# Side-chain preferences of a minibinder for a plant cyclin-dependent kinase regulatory subunit

The target was a cyclin-dependent kinase regulatory subunit from flowering plants (Mesangiospermae).

Target sequence: MGQIQYSDKYFDDTFEYRHVVLPPDTAKLLPKNRLLSENEWRAIGVQQSRGWVHYAIHRPEPHIMLFRRTLNYQQPQQQQENHAQNVLAK

Starting binder sequence: QSDPKEQALDVLGEQMKAELIKLLKKGPKVTKTNIIHAIIILEFYIRQAYKKYKNEKSLEEFVKDIESELSIQVKKIAKKIIKKAASQ

Backbone model:
């Protein structure tokens, strides 16, 4: 069982972005040519804070999922402080 | 007219990717996965730079502005990836 690899964030004027590289066993669960909802990508094992949207498919390497979230996204910071280690992938 | 800018972007993009890979290989713990992450991020910035400058009147200004912006991004991406790899 491989680990999901999370990129650093990158930005334009409107959004912050991140992508993840799925290991082979997880990538087999990925539907072809379809964007996943939050519940769907959490179900395959991607762990990150709320607000991230699977917004595009990376055609050359489809096991890479492309995410973005608005830069003005606000989440209660005190509510994130003590929750699960999956917050580490924010 | 737009063909010369697209051709110039293709050439410049490949040059910037090659420079990024060259910088990353100087990092002692940089992995293949690190390089994949870096290239995807650079491709994002290439697309953003094209959108920002595609309507400039001259090809010379288009190339100059994109080259300047991407040279900065290449160094930033390389620095972050090398630092992350060293801390793994």
């Amino acid at each position: 069982m491989g680990q999901i690899q999370y990129s650093d964030k990158y930005f334009d004027d409107t959004f912050e972005y991140r992508h993840v590289v799925l290991p082979p066993d997880t990538a087999k669960l990925l539907p072809k040519n379809r964007l996943l909802s939050e519940n769907e990508w959490r179900a395959i094992g991607v762990q990150q804070s709320r607000g991230w949207v699977h917004y595009a498919i990376h055609r050359p390497e489809p096991h890479i999922m492309l995410f973005r979230r608005t830069l003005n996204y606000q989440q209660p910071q005190q509510q994130q402080e003590n929750h699960a280690q999956n917050v580490l992938a924010k | 007219q737009s063909d010369p800018k697209e051709q110039a972007l293709d050439v410049l993009g490949e040059q910037m990717k090659a420079e990024l890979i060259k910088l990353l290989k100087k990092g002692p713990k940089v992995t293949k996965t690190n390089i994949i992450h870096a290239i995807i991020i650079l491709e994002f910035y290439i697309r953003q730079a094209y959108k920002k400058y595609k309507n400039e009147k001259s090809l010379e200004e288009f190339v100059k502005d994109i080259e300047s912006e991407l040279s900065i991004q290449v160094k930033k991406i390389a620095k972050k990836i090398i630092k992350k790899a060293a801390s793994q």

All structures and binding outcomes described here were computed, and none was measured in the laboratory.

## The second helix and the target's strands

The first candidate made four swaps in the starting design, which served as the initial reference: S2P in a loop, and I39T, Y45F and R47P in the binder's second helix. Of the original residues, only Tyr45 had a steady partner, the target's Tyr10. The candidate was predicted to bind worse and was set aside. It could not be placed reliably on the target. Proline lacks the backbone hydrogen that a helix needs, making R47P a plausible cause, although it was not tested alone.

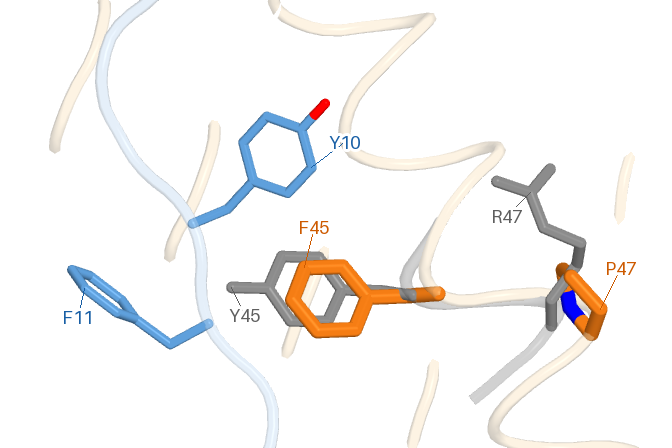
Y45F and R47P near the target's Tyr10 and Phe11, with old side chains in gray, new ones in orange and target residues in blue. The close-ups each come from a single predicted structure, whose polar contacts are dashed; the discussion ignores those that don't recur across predictions.

The next candidate carried only I40L. The binder's Ile40 lay against His19 and Ile64 on the target's strands. Predicted binding was worse, so isoleucine stayed. Leucine kept both partners and also reached the target's His58, so the contacts did not explain the loss. The site may prefer a side chain that branches close to the backbone.

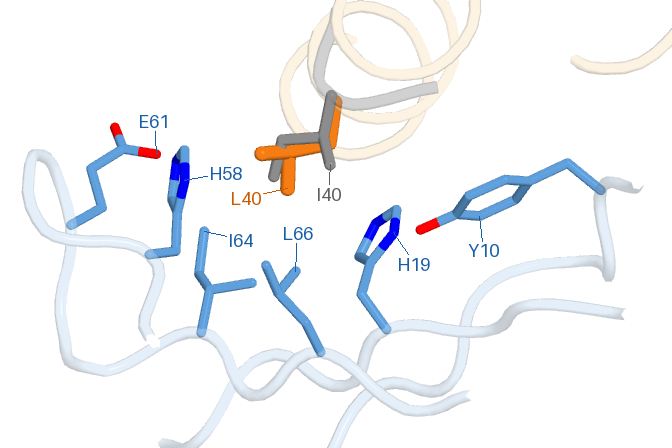
I40L among the target's His19, His58, Ile64 and Leu66.

Q1N, I36L and A38G were then combined. The binder's Ile36 only grazed the target's Glu61 and Ile64, while Gln1 and Ala38 made no lasting contact. This candidate was predicted to bind better and became the reference. Leu36 now rested against the target's Ile64, and the other two positions stayed clear. A closer fit between these hydrophobic side chains was the likeliest explanation, though the credit belonged to the three swaps together.

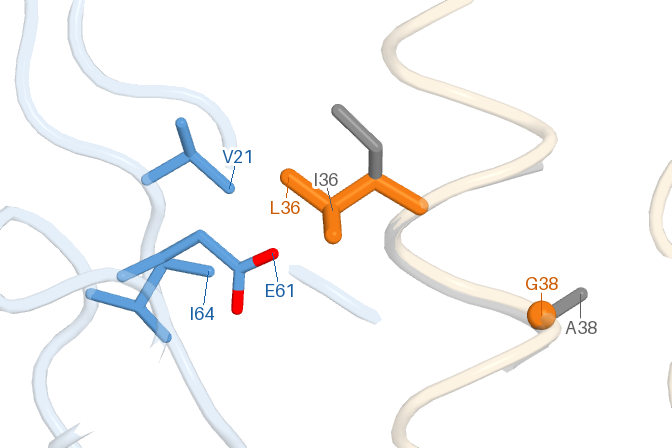
I36L and A38G with the target's Val21, Glu61 and Ile64.

Four swaps followed in the second helix: L36Y, H37N, G38A and Y45Q. In the reference, Leu36 met the target's Ile64 and Tyr45 its Tyr10. His37 lay against the target's Gln5 and Ser7 and hydrogen-bonded to its His19, while Gly38 had no partner. The combination was predicted to bind worse and was dropped. Tyr36 spread across the target's Glu61, His63 and Ile64, Asn37 kept the bond to His19, and Ile40 gained His58. Gln45, however, lost Tyr10, and giving up this aromatic contact may have outweighed the additions.

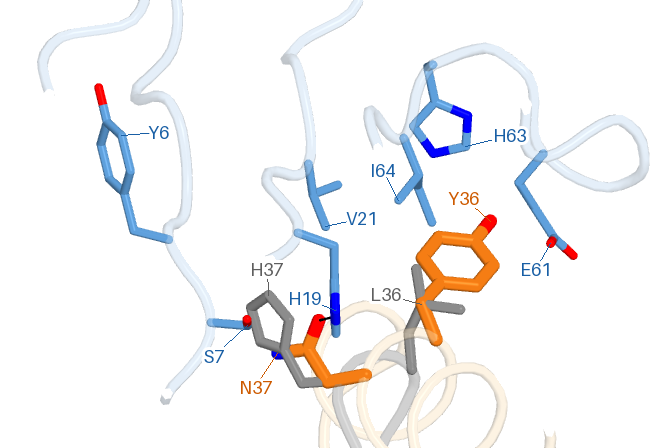
H37N and L36Y near the target's Ser7, His19, Glu61, His63 and Ile64.

## The first helix and the surroundings of the target's His19

L23I altered a residue in the binder's first helix that had no steady contact with the target. Predicted binding was essentially unchanged, and the swap was not kept. Ile23 likewise stayed off the interface, where an exchange of similar hydrophobic residues would be expected to matter little.

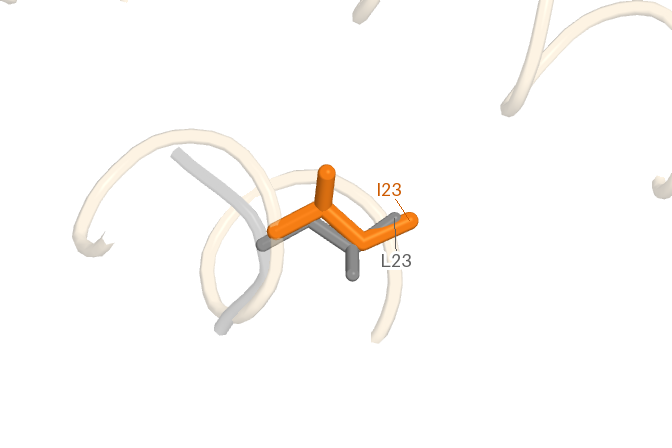
L23I, with no target residue close enough to be drawn.

H37S, made alone, replaced the binder histidine that touched the target's Gln5 and Ser7 and hydrogen-bonded to its His19. The resulting candidate was predicted to bind better and took over as the reference. Ser37 gave up Gln5 and Ser7 but bonded to His19 and sat against it. Nearby, the binder's Thr33 gained the target's Val21, Leu36 gained Glu61 and Ile40 gained His58, although Lys84 lost a salt bridge to the target's Asp8. A small hydroxyl side chain probably let the helix settle closer without sacrificing the hydrogen bond.

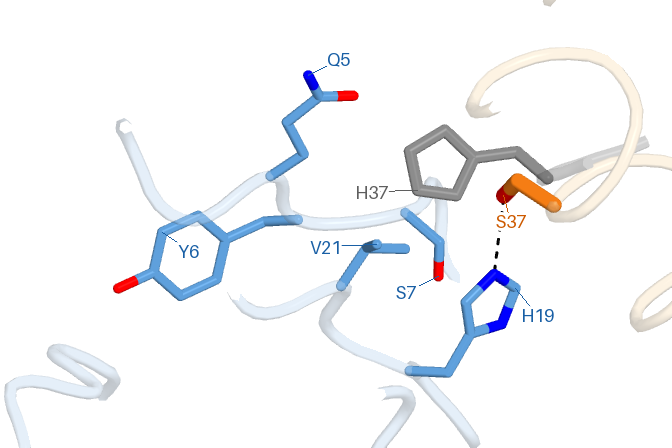
H37S beside the target's Gln5, Ser7, His19 and Val21.

## The target's aromatic patch and its neighbours

The next candidate combined T33V, L36E, F44L and K84E. The binder's Phe44 nestled among the target's Tyr10, Phe11, Asp12 and Tyr17. Thr33 touched the target's Gln5 and Val21, Leu36 its Glu61 and Ile64, and Lys84, in the third helix, bonded to the backbone of its Tyr6. Predicted binding was far worse, and the reference stood. No dependable complex emerged. The swaps had removed a ring from an aromatic patch and put negative charges near the target's Glu61 and Asp8, any of which could have hurt.

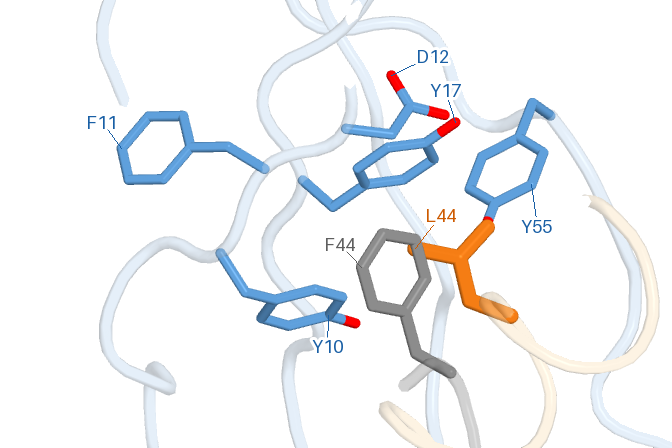
F44L with the target's Tyr10, Phe11, Asp12 and Tyr17.

E43R, F44I and Q48R changed Phe44 in that patch along with two marginal residues: Glu43 brushed the target's His58, and Gln48 its Asp12. This candidate was predicted to bind far worse and was discarded. Its position on the target was uncertain. Arginine might have complemented Asp12, but isoleucine probably could not replace the broad, flat face of phenylalanine.

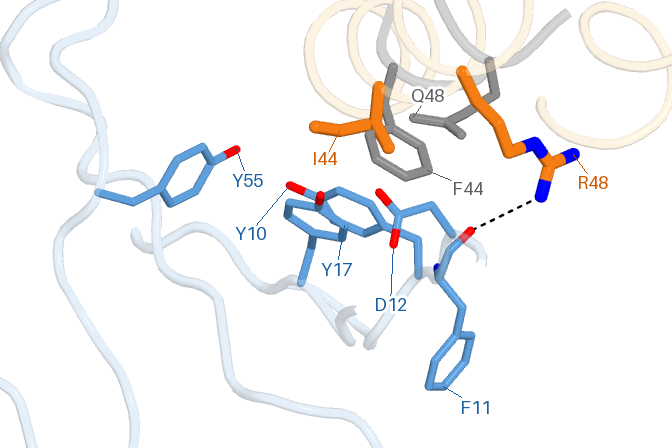
F44I and Q48R near the target's Tyr10, Phe11, Asp12 and Tyr17.

Another candidate brought together N34Y, I41Y, F44V and Q48S. Besides Phe44 in the patch, these affected Ile41, which lay against the target's Tyr10 and His19, and Asn34 and Gln48, which skimmed its Gln5 and Asp12 respectively. The prediction was for far worse binding, and none of the swaps was kept. There was no trustworthy binding mode to inspect. Valine may have left a gap at position 44 that a new ring at 41 could not fill.

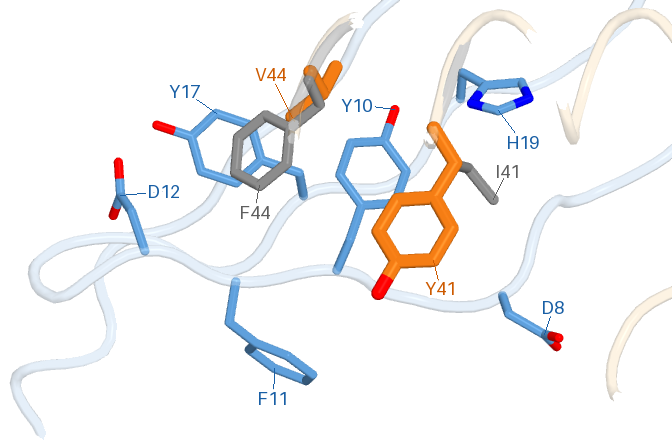
F44V and I41Y laid onto the earlier design's pose, near the target's Tyr10, Phe11, Tyr17 and His19.

L36K, S37E and I41Y replaced, in turn, the binder residues that met the target's Glu61 and Ile64, its His19, and its Tyr10 and His19. This set was predicted to bind far worse and was rejected. Lys36 formed a salt bridge with Glu61 but left Ile64. Glu37 bonded to His19 and reached Val21, while Tyr41 kept the partners of isoleucine. Elsewhere, Phe44 lost the target's Asp12, Tyr45 its Tyr10 and Lys84 its Tyr6 backbone. The larger side chains may have wedged the helix out of register, at a cost the salt bridge did not repay.

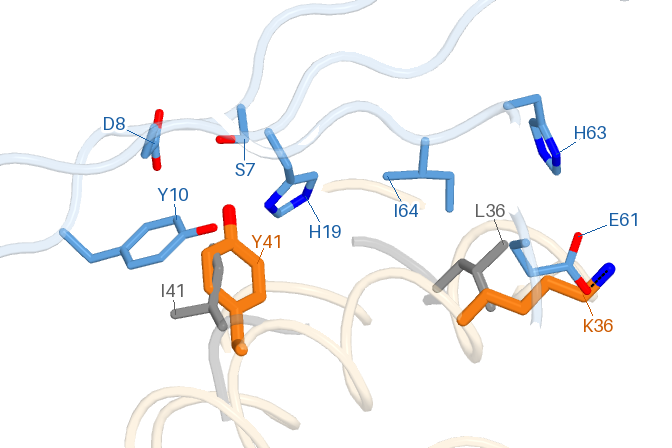
I41Y and L36K with the target's Tyr10, His19, Glu61 and Ile64.

L36Q, I40T, I41V and Q48Y came next. The binder's Leu36, Ile40 and Ile41 together covered the target's Tyr10, His19, His58, Glu61 and Ile64, while Gln48 lightly met Asp12. The candidate was predicted to bind far worse, leaving the reference in place. No reliable arrangement of the two chains was found. Making positions 36 and 40 polar while shortening 41 presumably stripped too much hydrophobic surface from the helix, even with Phe44 intact.

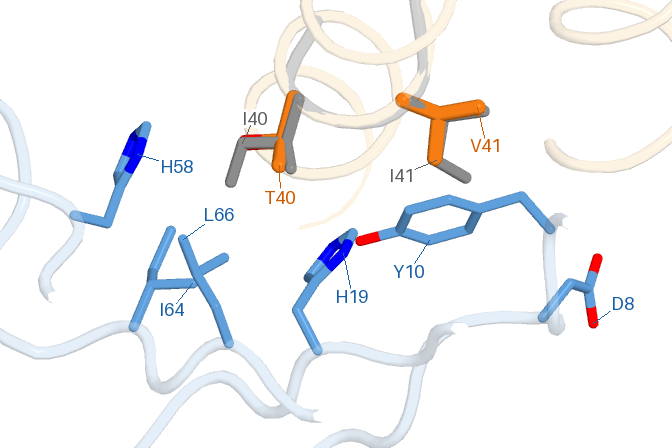
I40T and I41V laid onto the earlier design's pose, near the target's Tyr10, His19, His58 and Ile64.

## The third helix and the target's loop from Gln5 to Asp12

One candidate paired N34L with K64S, D65S and I81Q in the third helix. The binder's Asn34 just reached the target's Gln5, and its Lys64, Asp65 and Ile81 had no steady partners. These swaps were predicted to improve binding, and all four entered the reference. Gln81 made glancing contact with the target's Asp8, Lys84 regained its salt bridge to that residue, and the other new side chains stayed clear. A polar residue at 81 may have suited the acidic neighbourhood, but no single swap could be credited.

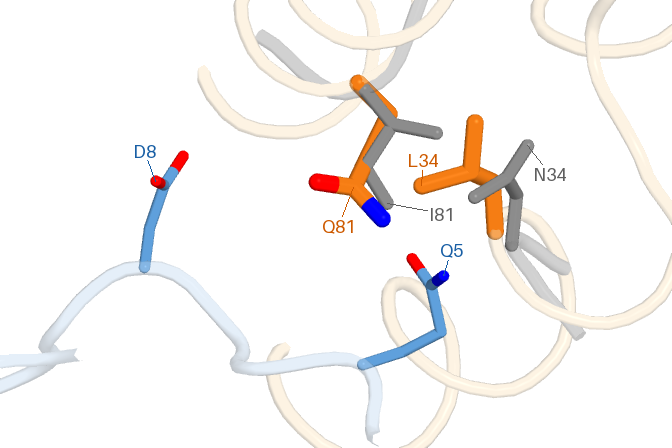
N34L and I81Q with the target's Gln5 and Asp8.

F44I, Y45N and Q81R were then applied together. Phe44 occupied the aromatic patch, Tyr45 lay against the target's Tyr10 and bonded to the backbone of its Phe11, and Gln81 grazed Asp8. Predicted binding fell sharply, and the candidate was abandoned. It had no well-defined placement, probably because both of the binder's rings at the patch were gone.

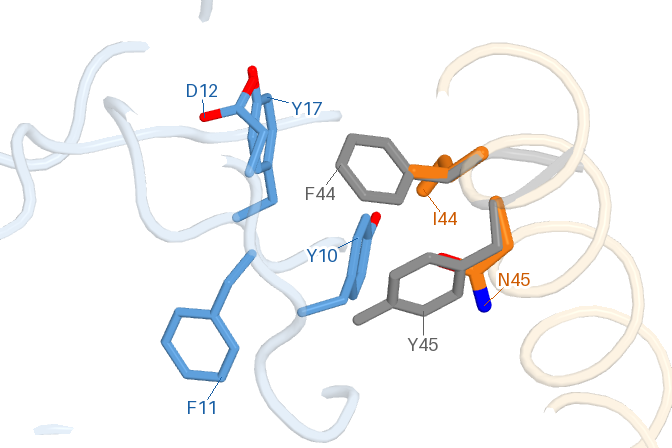
F44I and Y45N laid onto the earlier design's pose, near the target's Tyr10, Phe11, Asp12 and Tyr17.

S37F, F44Q and Q48T changed the serine bonded to the target's His19, the phenylalanine in the patch and the glutamine at the edge of the target's Asp12. The candidate was predicted to bind far worse and was not retained. Phe37 touched the target's Ser7, His19 and Val21 without the hydrogen bond. Gln44 kept Tyr10 and bonded to the target's Tyr17 and Tyr55, but lost Phe11 and Asp12. Thr48 bonded to Asp12 and Glu43 to His58, while Lys84 let go of the Tyr6 backbone. The new hydrogen bonds, which must compete with water, apparently could not offset a lost ring at 44 and added bulk at 37.

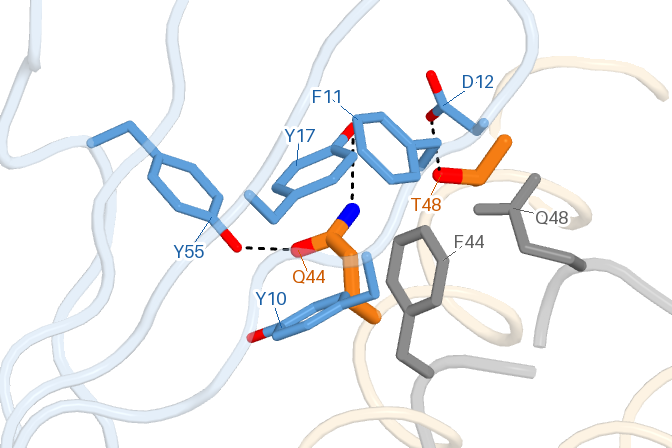
F44Q and Q48T with the target's Tyr10, Phe11, Asp12, Tyr17 and Tyr55.

Q81R was then examined alone, replacing the glutamine that lightly touched the target's Asp8. It was predicted to bind worse, so Gln81 remained. Arg81 formed a salt bridge with Asp8, but the binder's Lys84 lost its own. The two positive side chains seemed to compete for one carboxylate, so that one bridge merely displaced another.

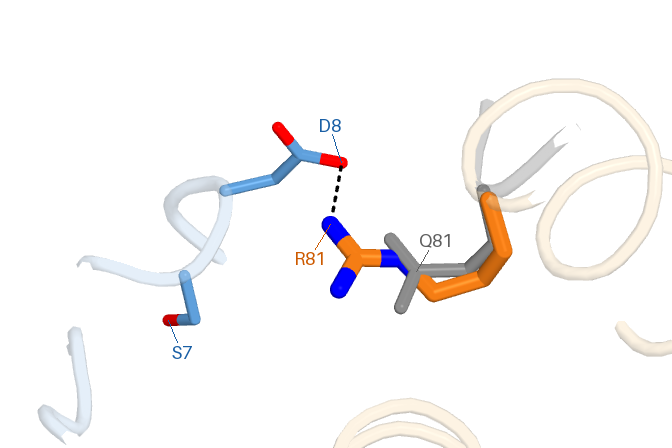
Q81R near the target's Ser7 and Asp8.

## The first helix and the middle of the second

L23I was tried again in the current reference, where Leu23 still had no target partner. The predicted effect on binding was negligible, and leucine was kept. Ile23 again made no steady contact, consistent with a position outside the interface.

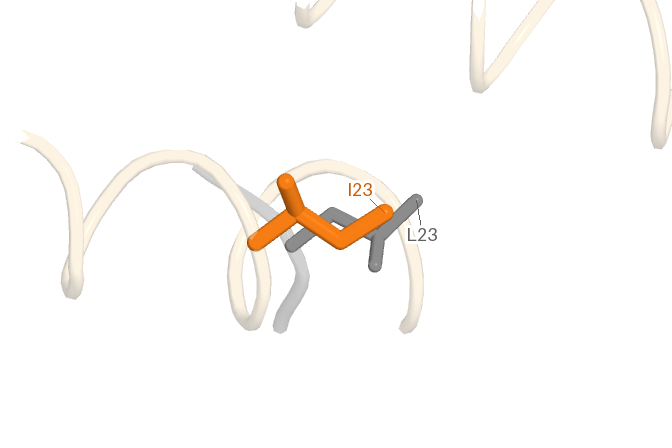
L23I in the binder, with no target residue near enough to show.

I40V, F44Y, Q48E and K80A made up the next candidate. Ile40 rested on the target's His19, His58 and Ile64, and Phe44 in the patch, while Gln48 and Lys80 brushed the target's Asp12 and Asp8 respectively. Binding was predicted to be far worse, and the reference was unchanged. The binder shifted on the target. Val40 kept its partners, but Tyr44 only grazed Asp12 and Tyr17, Tyr45 lost Tyr10, and Glu48 and Ala80 made no lasting contact. The patch may have lacked room for a hydroxyl, and Asp12 may have repelled Glu48.

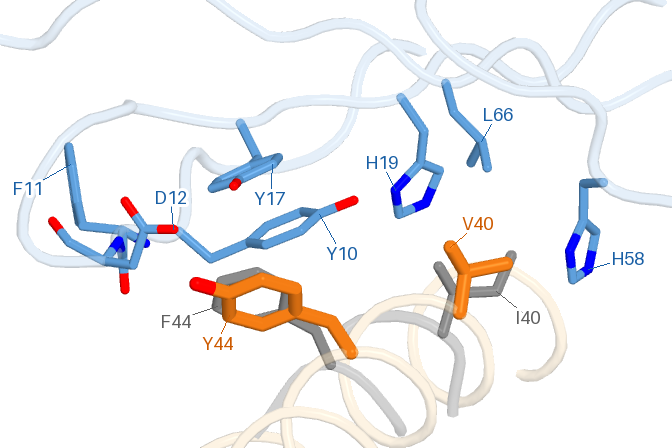
I40V and F44Y with the target's Tyr10, Phe11, Asp12, Tyr17, His19 and His58.

T33I, I41N and F44Y altered the binder's contacts with the target's Gln5 and Val21, its Tyr10 and His19, and its aromatic patch, respectively. This candidate was predicted to bind far worse and was set aside. The complex could not be modelled with confidence. A polar residue at 41 and a hydroxyl at 44 may both have disturbed the packing around Tyr10.

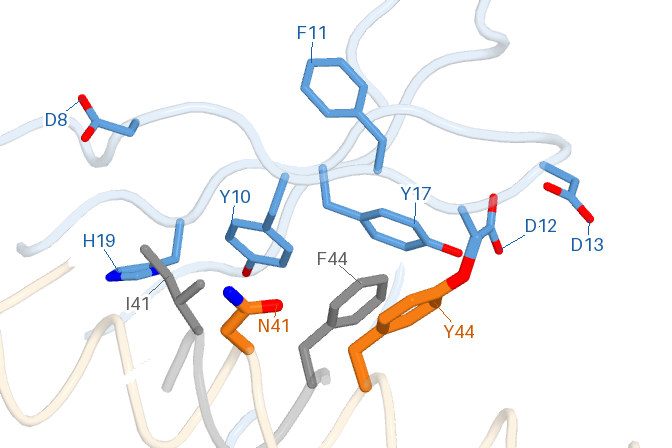
F44Y and I41N near the target's Tyr10, Phe11, Tyr17 and His19.

## What the target asks of a binder

The best design overall carried Q1N, N34L, I36L, H37S, A38G, K64S, D65S and I81Q. It was predicted to bind far better than the starting design, and its interface was modelled with confidence.

Final binder sequence: NSDPKEQALDVLGEQMKAELIKLLKKGPKVTKTLILSGIIILEFYIRQAYKKYKNEKSLEEFVSSIESELSIQVKKIAKKQIKKAASQ

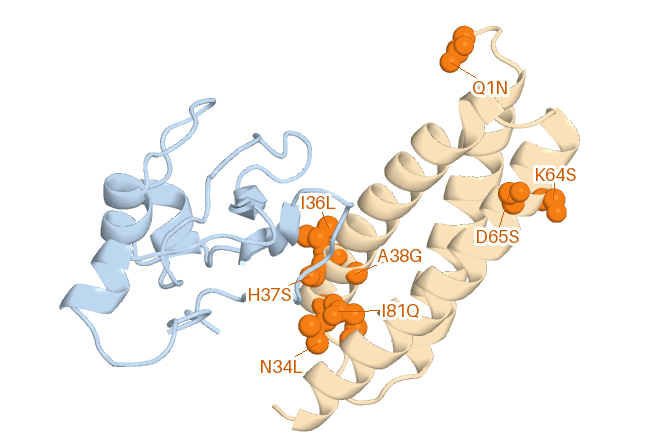
The whole final complex, with the target in pale blue, the binder in pale orange and side chains that differ from the start as orange spheres.

The predictions favored an interface carried by one face of the binder's second helix. Phenylalanine at 44 suited the target's Tyr10, Phe11 and Tyr17. Every candidate that replaced it was predicted to bind far worse, although it was never changed alone. Beside it, Ile41 and Tyr45 covered the target's Tyr10. Against the target's strands, isoleucine was preferred to leucine at 40, and a small serine at 37 supplied the hydrogen bond to His19. Leu36 against the target's Ile64, Thr33 against its Gln5 and Val21, and Lys84 at its Asp8 and Tyr6 backbone completed the interface, with those residue preferences resting on combined swaps.

The predictions argued against a second positive residue competing for the target's Asp8. Less directly, they disfavored proline within the second helix, bulk at 37 or 41, and polar replacements for the hydrophobic residues at 36, 40, 41 and 44. New salt bridges and hydrogen bonds did not improve predicted binding in candidates that gave up this close hydrophobic and aromatic fit.